The target is an archease domain-containing protein from Planctomycetota, or possibly one domain of it: MYELFEHTADLGLRVRAADLDTLFAEAAACLFAAVVEDIGTVEPRTQVTVELAGTDREFLLFDWLRDLLLKSDEDHMVFGRFEVRVRDDGLTGTAWGEPFDPARHMLAHEVKAITYHELKVVRDGDGWLAEVIVDI

The starting design is a 65-residue minibinder: SREEERAYLIQYLRRLSDRLEEISADMEEAATNGSYTDRLREAIRRDYGMVLGVYGRTAKRLAAL

Modelled complex:
């Protein structure tokens, strides 16, 4: 489960999930749901992989989203499906998507950067909550 | 409580300090490694500035307790 919320001149991503793997995958989906009006229009034609090191969950989440955003910008890709394995020492993530196609993909926001503002990954009952503010 | 918030902020400042050192190492590597793109160099510099800002605000909040 994820949602977008208004936060001053920025956009907030909020995600809830039962485990960290799902939480990180849903956070990526939330990010690209902010980029493309209907993330369901993104076909899983090409995959990319991300391997990250680190022990701090919040900074790992930042790095995960930042890497995807950079890959999207550099390769002119949009992503719509994600899988993540979060470990004690890092993560392995996979994203599936395709080159941006203005005939099929309607842009919502230009996400310029992931930020550290109010960045959190915390337990929420039996599951997890993540919140991330992005610049648009 | 105030004591719990103080302990949290002290630990958070430690995490931010460690993060700044990690980003500084990345900046040094990016400066000498030609395979880094300009976009990646800019992202690393932006990250440093953002973490430094959060550090400053967190330190101010701790001092106000």
């Amino acid at each position: 489960m994820y949602e977008l919320f208004e936060h001053t001149a920025d956009l907030g991503l909020r995600v809830r999930a039962a485990d960290l793997d799902t939480l990180f995958a849903e956070a990526a989906a939330c990010l690209f749901a902010a980029v493309v009006e209907d993330i369901g229009t993104v076909e899983p034609r090409t995959q990319v992989t991300v391997e990250l090191a680190g022990t701090d969950r919040e900074f790992l989440l930042f790095d995960w989203l930042r890497d995807l955003l950079l890959k999207s910008d550099e390769d002119h890709m949009v992503f719509g499906r994600f899988e993540v394995r979060v470990r004690d020492d890092g993560l392995t993530g996979t994203a599936w998507g395709e080159p941006f196609d203005p005939a099929r993909h309607m842009l919502a926001h230009e996400v310029k950067a992931i930020t550290y503002h109010e960045l959190k990954v915390v337990r929420d009952g039996d599951g997890w909550l993540a919140e991330v503010i992005v610049d648009i | 409580s105030r004591e719990e918030e103080r302990a949290y902020l002290i630990q958070y400042l430690r995490r931010l300090s460690d993060r700044l050192e990690e980003i500084s190492a990345d900046m040094e590597e990016a400066a000498t490694n030609g395979s880094y793109t300009d976009r990646l160099r800019e992202a690393i510099r932006r990250d440093y500035g953002m973490v430094l800002g959060v550090y400053g605000r967190t330190a101010k909040r701790l001092a106000a307790l």

The site on the target combines acidic residues (Asp56, Glu58, Asp63, Asp73, Glu74), the basic Arg66, and nonpolar or aromatic side chains (Phe59, Phe62, Leu70, Ile114, Tyr116). Most are helical, but Asp56 and Tyr116 lie in loops and Ile114 in a strand. The binder faces them with two helices and a loop.

All structures and binding effects here are computed, and however believable, they have not been measured. Each mutant is made from and compared with the template, the best design so far, which is initially the starting design.

Problem: The binder's Asp47, in helix 2, forms a salt bridge with the target's Arg66 and lies against Phe62 and Tyr116. Arg57, on the same helix, has no steady contact. What does D47V/R57M do?

Solution: Predicted binding is greatly reduced, and the mutant cannot be placed reliably on the target. Valine cannot pair with Arg66, a plausible cause, though the second substitution may contribute.

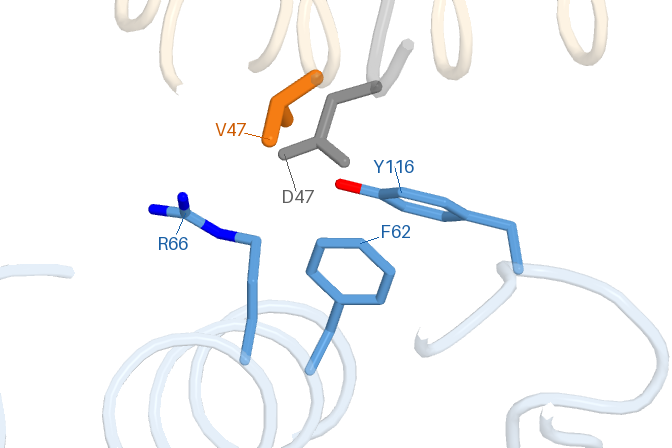
D47V beside the target's Phe62, Arg66 and Tyr116, with the old side chain gray, the new one orange and target residues blue. Each close-up shows one of several predicted models, with close polar atoms joined by dashes; the text goes by what most predictions agree on, which may be fewer bonds.

Problem: The binder's Arg15, in helix 1, makes salt bridges with the target's Asp56 and Glu58, while Arg57 has no regular partner. How does R15E/R57E fare?

Solution: It shows a large reduction in predicted binding, with no dependable docking. Glu15 would bring a negative charge to two carboxylates, probably turning attraction into repulsion.

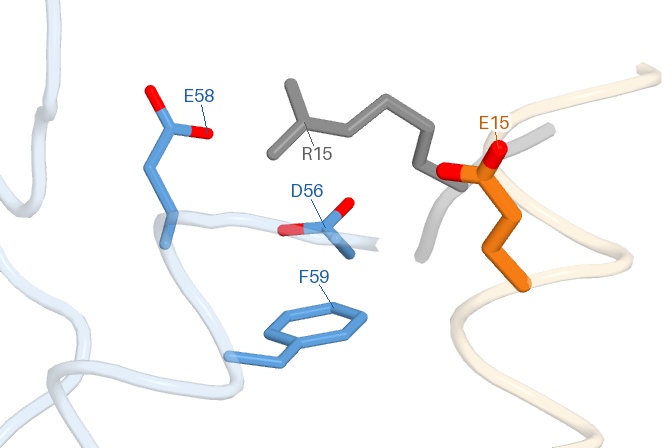
R15E with the target's Asp56, Glu58 and Phe59.

Problem: Thr37, in the binder's loop, hydrogen-bonds to the target's Glu74, and Asp47 pairs with the target's Arg66. What follows from T37R/D47Q?

Solution: Predicted binding is sharply reduced, and the arrangement of the complex is uncertain. Glutamine can hydrogen-bond but lacks the charge to complement Arg66. Any attraction between Arg37 and Glu74 apparently fails to compensate.

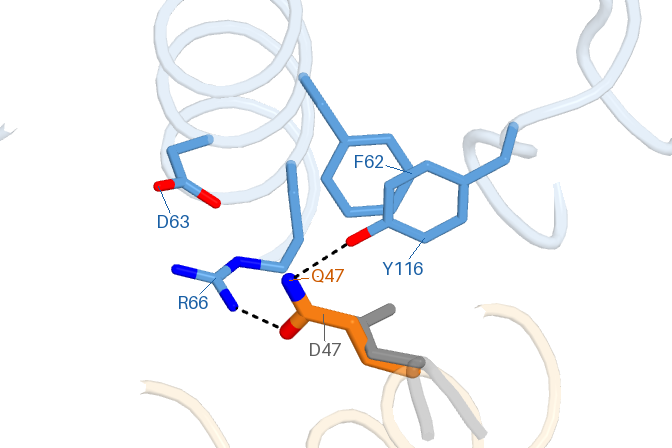
D47Q with the target's Phe62, Asp63, Arg66 and Tyr116.

Problem: Tyr12, in binder helix 1, makes no lasting contact, whereas Arg15 bridges the target's Asp56 and Glu58. What is the effect of Y12N/R15H?

Solution: The mutant has much reduced predicted binding and no trustworthy position. Histidine is shorter than arginine and mostly neutral, so it probably cannot hold both acids. Asn12 may also weaken the helix.

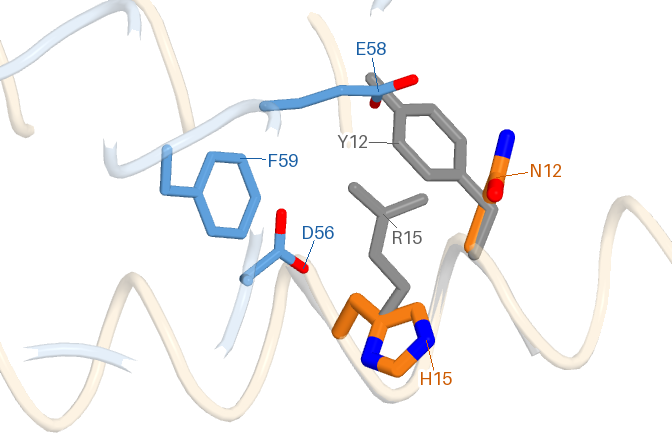
Y12N/R15H laid onto the template's pose, with the target's Asp56, Glu58 and Phe59.

Problem: Arg19, in binder helix 1, rests on the target's Phe59, forms a salt bridge with Asp63 and hydrogen-bonds to Tyr116, despite the like charge of Arg66 nearby. The binder's Asp47 pairs with that same Arg66. What happens with R19N/D47M?

Solution: Predicted binding is reduced, and the binder docks differently. Asn19 only grazes Arg66, while Met47 lies against Phe62, Arg66 and Tyr116. Nonpolar contact seems an inadequate replacement for the two salt bridges.

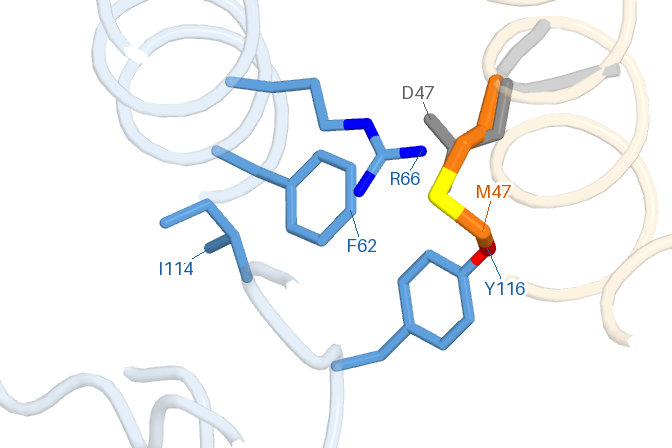
D47M with the target's Phe62, Arg66, Ile114 and Tyr116, the old binder laid onto the new pose.

Problem: In binder helix 2, Ala43 touches the target's Leu70 and Val51 touches Tyr116. How does A43Q/V51M compare with the template?

Solution: Here predicted binding is reduced. Gln43 meets Arg66 instead of Leu70, the binder's Leu40 settles against Leu70, and Met51 reaches Phe59 as well as Tyr116. These contacts do not explain the loss.

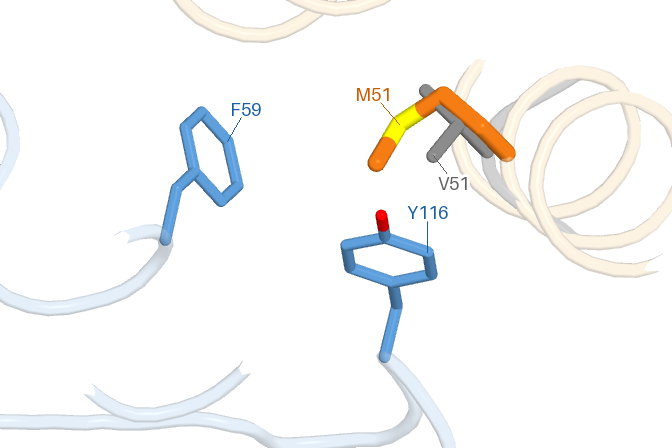
V51M with the target's Phe59 and Tyr116.

Problem: The binder's Leu16, in helix 1, just brushes the target's Phe59, and Leu40, in helix 2, just brushes Leu70. What comes of L16I/L40V?

Solution: A steep reduction in predicted binding follows, with no reliable model of the complex. Such light contacts hardly account for it. Both new side chains branch at the beta carbon, which may suit the helices less well than leucine.

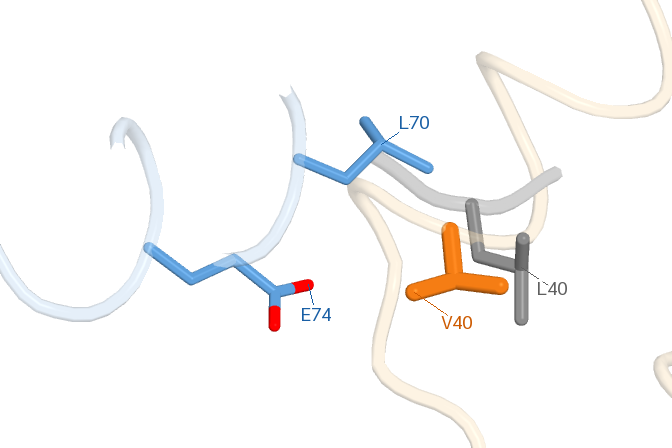
L40V with the target's Leu70 and Glu74.

Problem: Val51, in binder helix 2, sits against the target's Tyr116, and Val54, a turn later, touches it lightly. What does V51F/V54T do?

Solution: Predicted binding is greatly reduced, and no convincing docking emerges. Phenylalanine may crowd the tyrosine ring, while threonine adds a polar group beside it; either could be responsible.

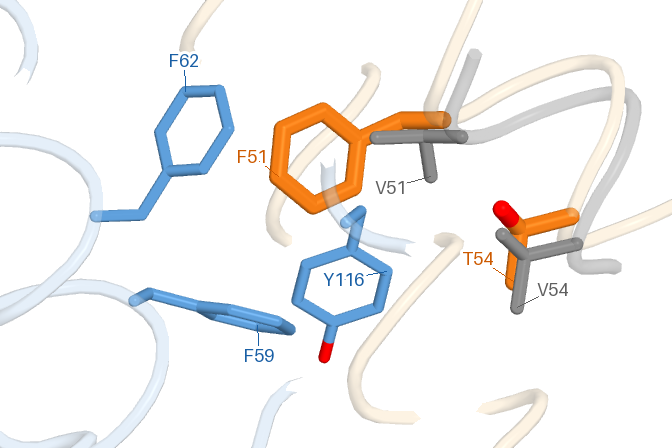
V51F/V54T with the target's Phe59, Phe62 and Tyr116.

Problem: The binder's Asp47 and Met50, neighbours on helix 2, both contact the target's Phe62 and Tyr116, and Asp47 also pairs with Arg66. How does D47N/M50I fare?

Solution: Its predicted binding is much reduced and its placement doubtful. Asparagine keeps aspartate's size without its charge, again suggesting that the salt bridge matters. Isoleucine may also fit the rings less readily than flexible methionine.

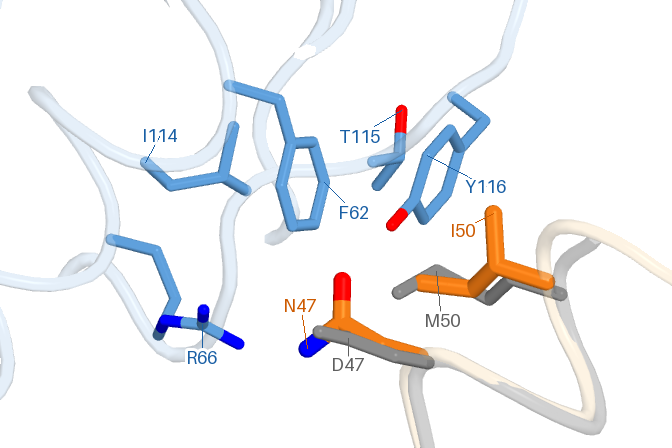
D47N/M50I laid onto the template's pose, with the target's Phe62, Arg66, Ile114, Thr115 and Tyr116.

Problem: The binder's Arg19 engages the target's Phe59, Asp63 and Tyr116, while Leu40 skims Leu70. What is the result of R19K/L40N?

Solution: Predicted binding is strongly reduced, leaving no credible complex. Lysine keeps the charge but lacks the flat guanidinium group that can bond to several partners at once. Asn40, short and polar, may share the blame.

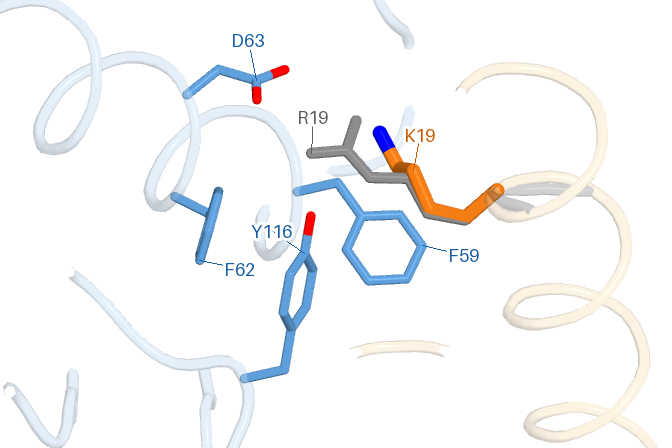
R19K laid onto the template's pose, with the target's Phe59, Phe62, Asp63 and Tyr116.

Problem: The binder's Arg15 pairs with the target's Asp56 and Glu58, and the adjacent Leu16 grazes Phe59. What happens with R15K/L16I?

Solution: There is a large reduction in predicted binding, and the binder finds no settled position. Lysine may span two acids less well than arginine, but L16I also appears in an earlier losing mutant and could itself be the cause.

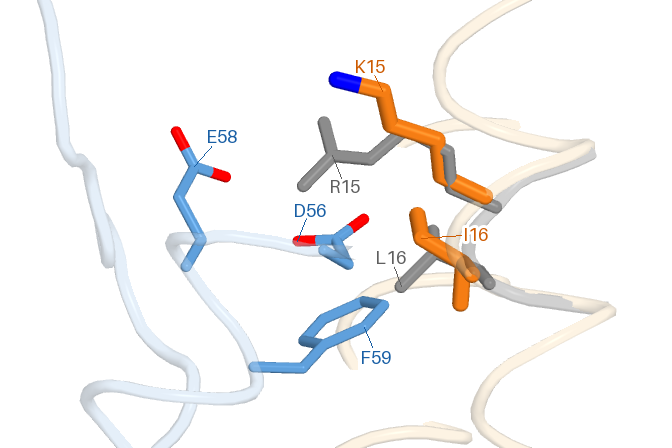
R15K/L16I laid onto the template's pose, with the target's Asp56, Glu58 and Phe59.

Problem: In binder helix 2, Arg39 lies against the target's Asp73 and Glu74 and forms a salt bridge with Asp73. Leu40 skims Leu70. What does R39M/L40Q do?

Solution: Predicted binding is improved, and this mutant becomes the template. Met39 contacts Leu70 and Glu74, and Gln40 rests on Leu70. Elsewhere, the binder's Arg15 gains contact with Phe59 and Ala43 leaves Leu70. Covering Leu70 with long, uncharged side chains may be worth more than the lost salt bridge, though neither substitution can be credited alone.

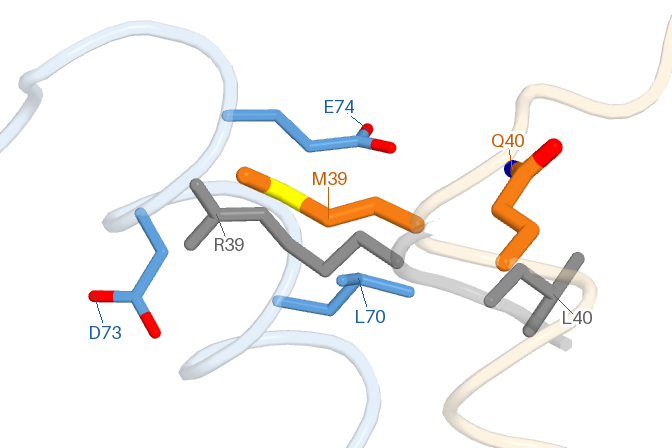
R39M/L40Q with the target's Leu70, Asp73 and Glu74.

Problem: Ile23, in binder helix 1, lightly touches the target's Tyr116, and Met50 lies against Phe62 and Tyr116. What is the effect of I23L/M50Y?

Solution: Predicted binding is greatly reduced. Leu23 still only brushes Tyr116, Tyr50 contacts Thr115 and Tyr116 but not Phe62, and the binder's Ala43 returns to Leu70. A rigid ring may fit here less well than methionine, although the contacts leave the size of the loss unexplained.

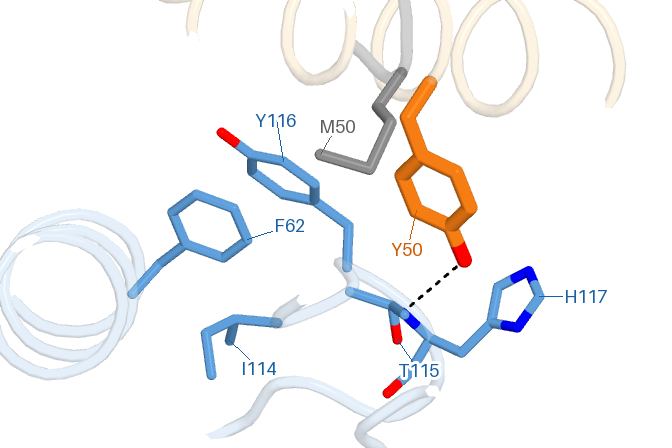
M50Y with the target's Phe62, Ile114, Thr115, Tyr116 and His117.

Problem: Neither Arg46 nor Arg61, both in binder helix 2, has a steady contact with the target. How does R46Q/R61K fare?

Solution: The mutant shows improved predicted binding and becomes the template, retaining R39M/L40Q. Neither Gln46 nor Lys61 makes steady contact, so direct interactions do not explain the gain. An indirect effect on the binder's shape or charge is possible.

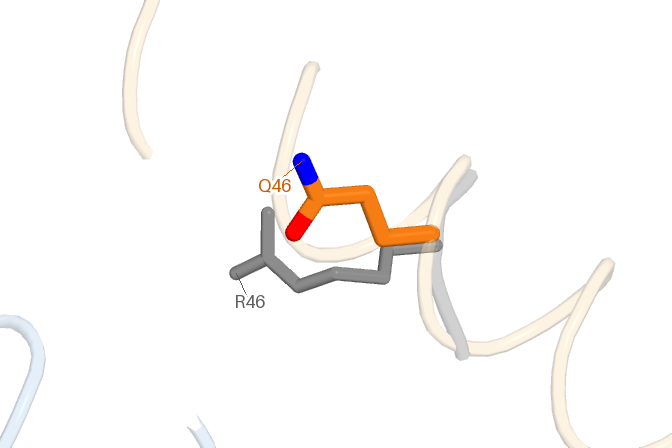
R46Q, with no target residue close enough to be drawn.

Problem: The binder's Arg19 still engages the target's Phe59, Asp63 and Tyr116, and Val51 rests on Tyr116. What follows from R19K/V51T?

Solution: Predicted binding is sharply reduced, with no dependable docking. Lysine at 19 has now lost with two different accompanying substitutions, suggesting that charge alone is insufficient. Thr51 also makes the surface facing Tyr116 more polar.

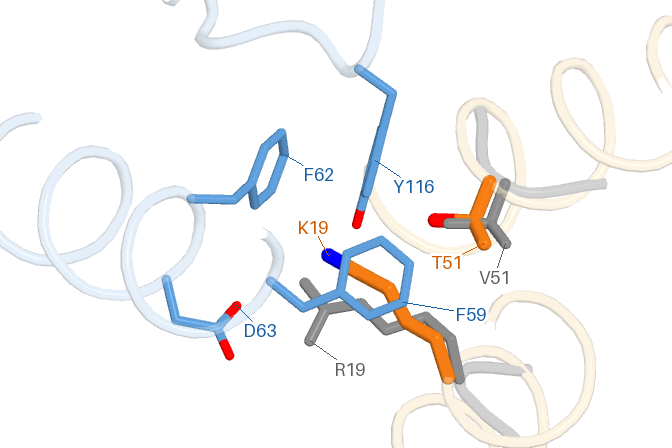
R19K/V51T laid onto the template's pose, with the target's Phe59, Phe62, Asp63 and Tyr116.

Problem: In this template, the binder's Asp47 pairs with the target's Arg66, touches and hydrogen-bonds to Tyr116, and lies near the like-charged Asp63. The binder's Arg19 pairs with Asp63 and contacts Phe59 and Tyr116. What does R19N/D47E do?

Solution: A large reduction in predicted binding results, and the complex is poorly defined. Asparagine probably lacks both the reach and the charge needed at 19. Glutamate keeps the charge at 47, but its extra length may misplace it.

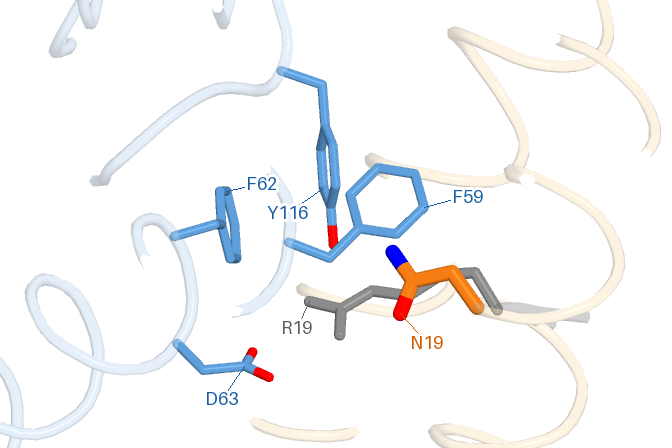
R19N laid onto the template's pose, with the target's Phe59, Phe62, Asp63 and Tyr116.

Problem: The binder's Ile23 grazes the target's Tyr116, and Gln40 rests on Leu70. How does I23Y/Q40N compare?

Solution: Predicted binding is much reduced. Tyr23 only brushes Asp63, and Asn40 has no steady contact. The binder's Thr37 no longer nestles against Glu74, and two like-charge pairs separate, Arg19 from the target's Arg66 and Asp47 from its Asp63. Asparagine seems too short to cover Leu70, and the bulky tyrosine may shift the interface.

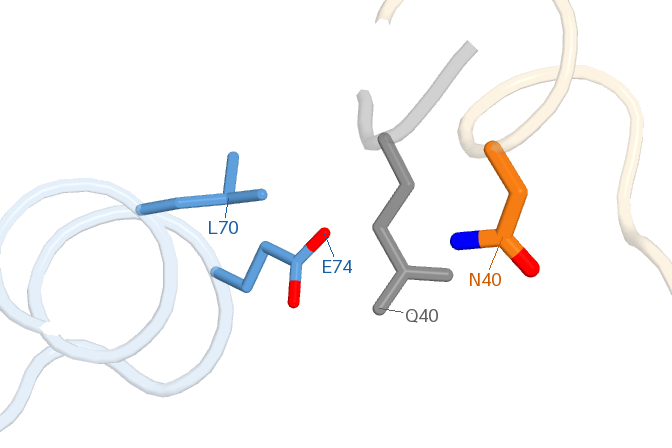
Q40N with the target's Leu70 and Glu74.

Problem: The binder's Arg19 contacts the target's Phe59, Asp63 and Tyr116, while Met50 now lies against Tyr116 alone. What happens with R19Q/M50I?

Solution: Predicted binding is greatly reduced, and the binder cannot be positioned with confidence. Glutamine cannot form the salt bridge to Asp63. M50I also appears in another losing mutant, so both substitutions are suspect.

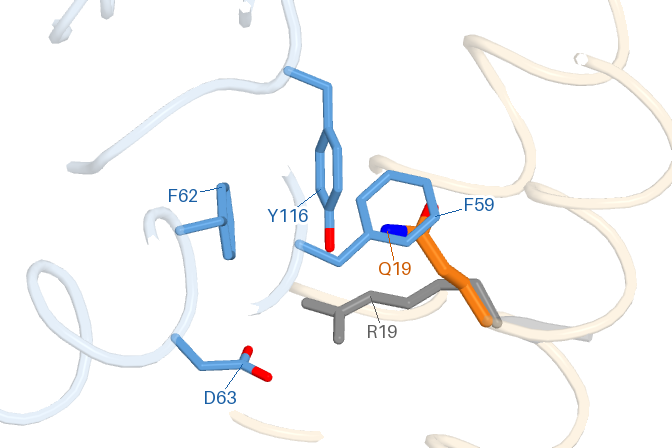
R19Q laid onto the template's pose, with the target's Phe59, Phe62, Asp63 and Tyr116.

The best design overall carries R39M/L40Q/R46Q/R61K, with a confidently modelled interface and predicted binding greatly improved over the start: SREEERAYLIQYLRRLSDRLEEISADMEEAATNGSYTDMQREAIRQDYGMVLGVYGRTAKKLAAL

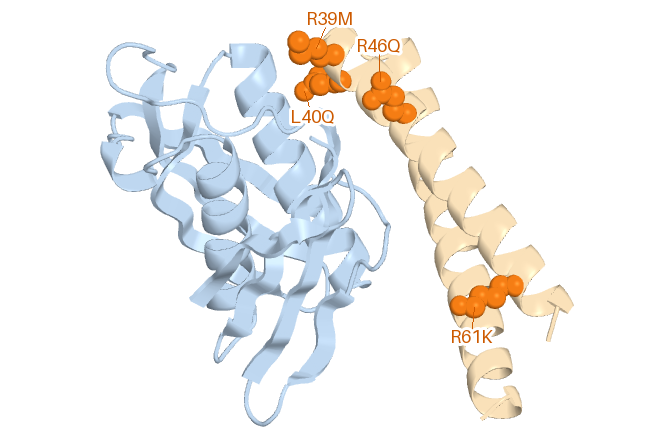
The whole final complex, with the target pale blue, the binder pale orange and the side chains that differ from the start as orange spheres.

Because every mutant carries two substitutions, what this target wants at any single position is an inference. The predictions favor arginine at binder position 15, pairing with the target's Asp56 and Glu58 and touching Phe59, and arginine at 19, engaging Phe59, Asp63 and Tyr116. They favor aspartate at 47, opposite Arg66 and hydrogen-bonded to Tyr116. Every mutant that alters one of these three has reduced predicted binding, even when the charge is kept.

Around the target's Tyr116, the predictions favor modest nonpolar side chains: the binder's Met50, Val51 and Val54. Near Leu70, Asp73 and Glu74, they favor the long, uncharged Met39 and Gln40, with Thr37 hydrogen-bonding to Glu74. Gln46 and Lys61 are favored as a pair without steady target contact. The predictions argue against aromatic rings at 23, 50 or 51, threonine at 51 or 54, isoleucine at 16 or 50, and short side chains at 40.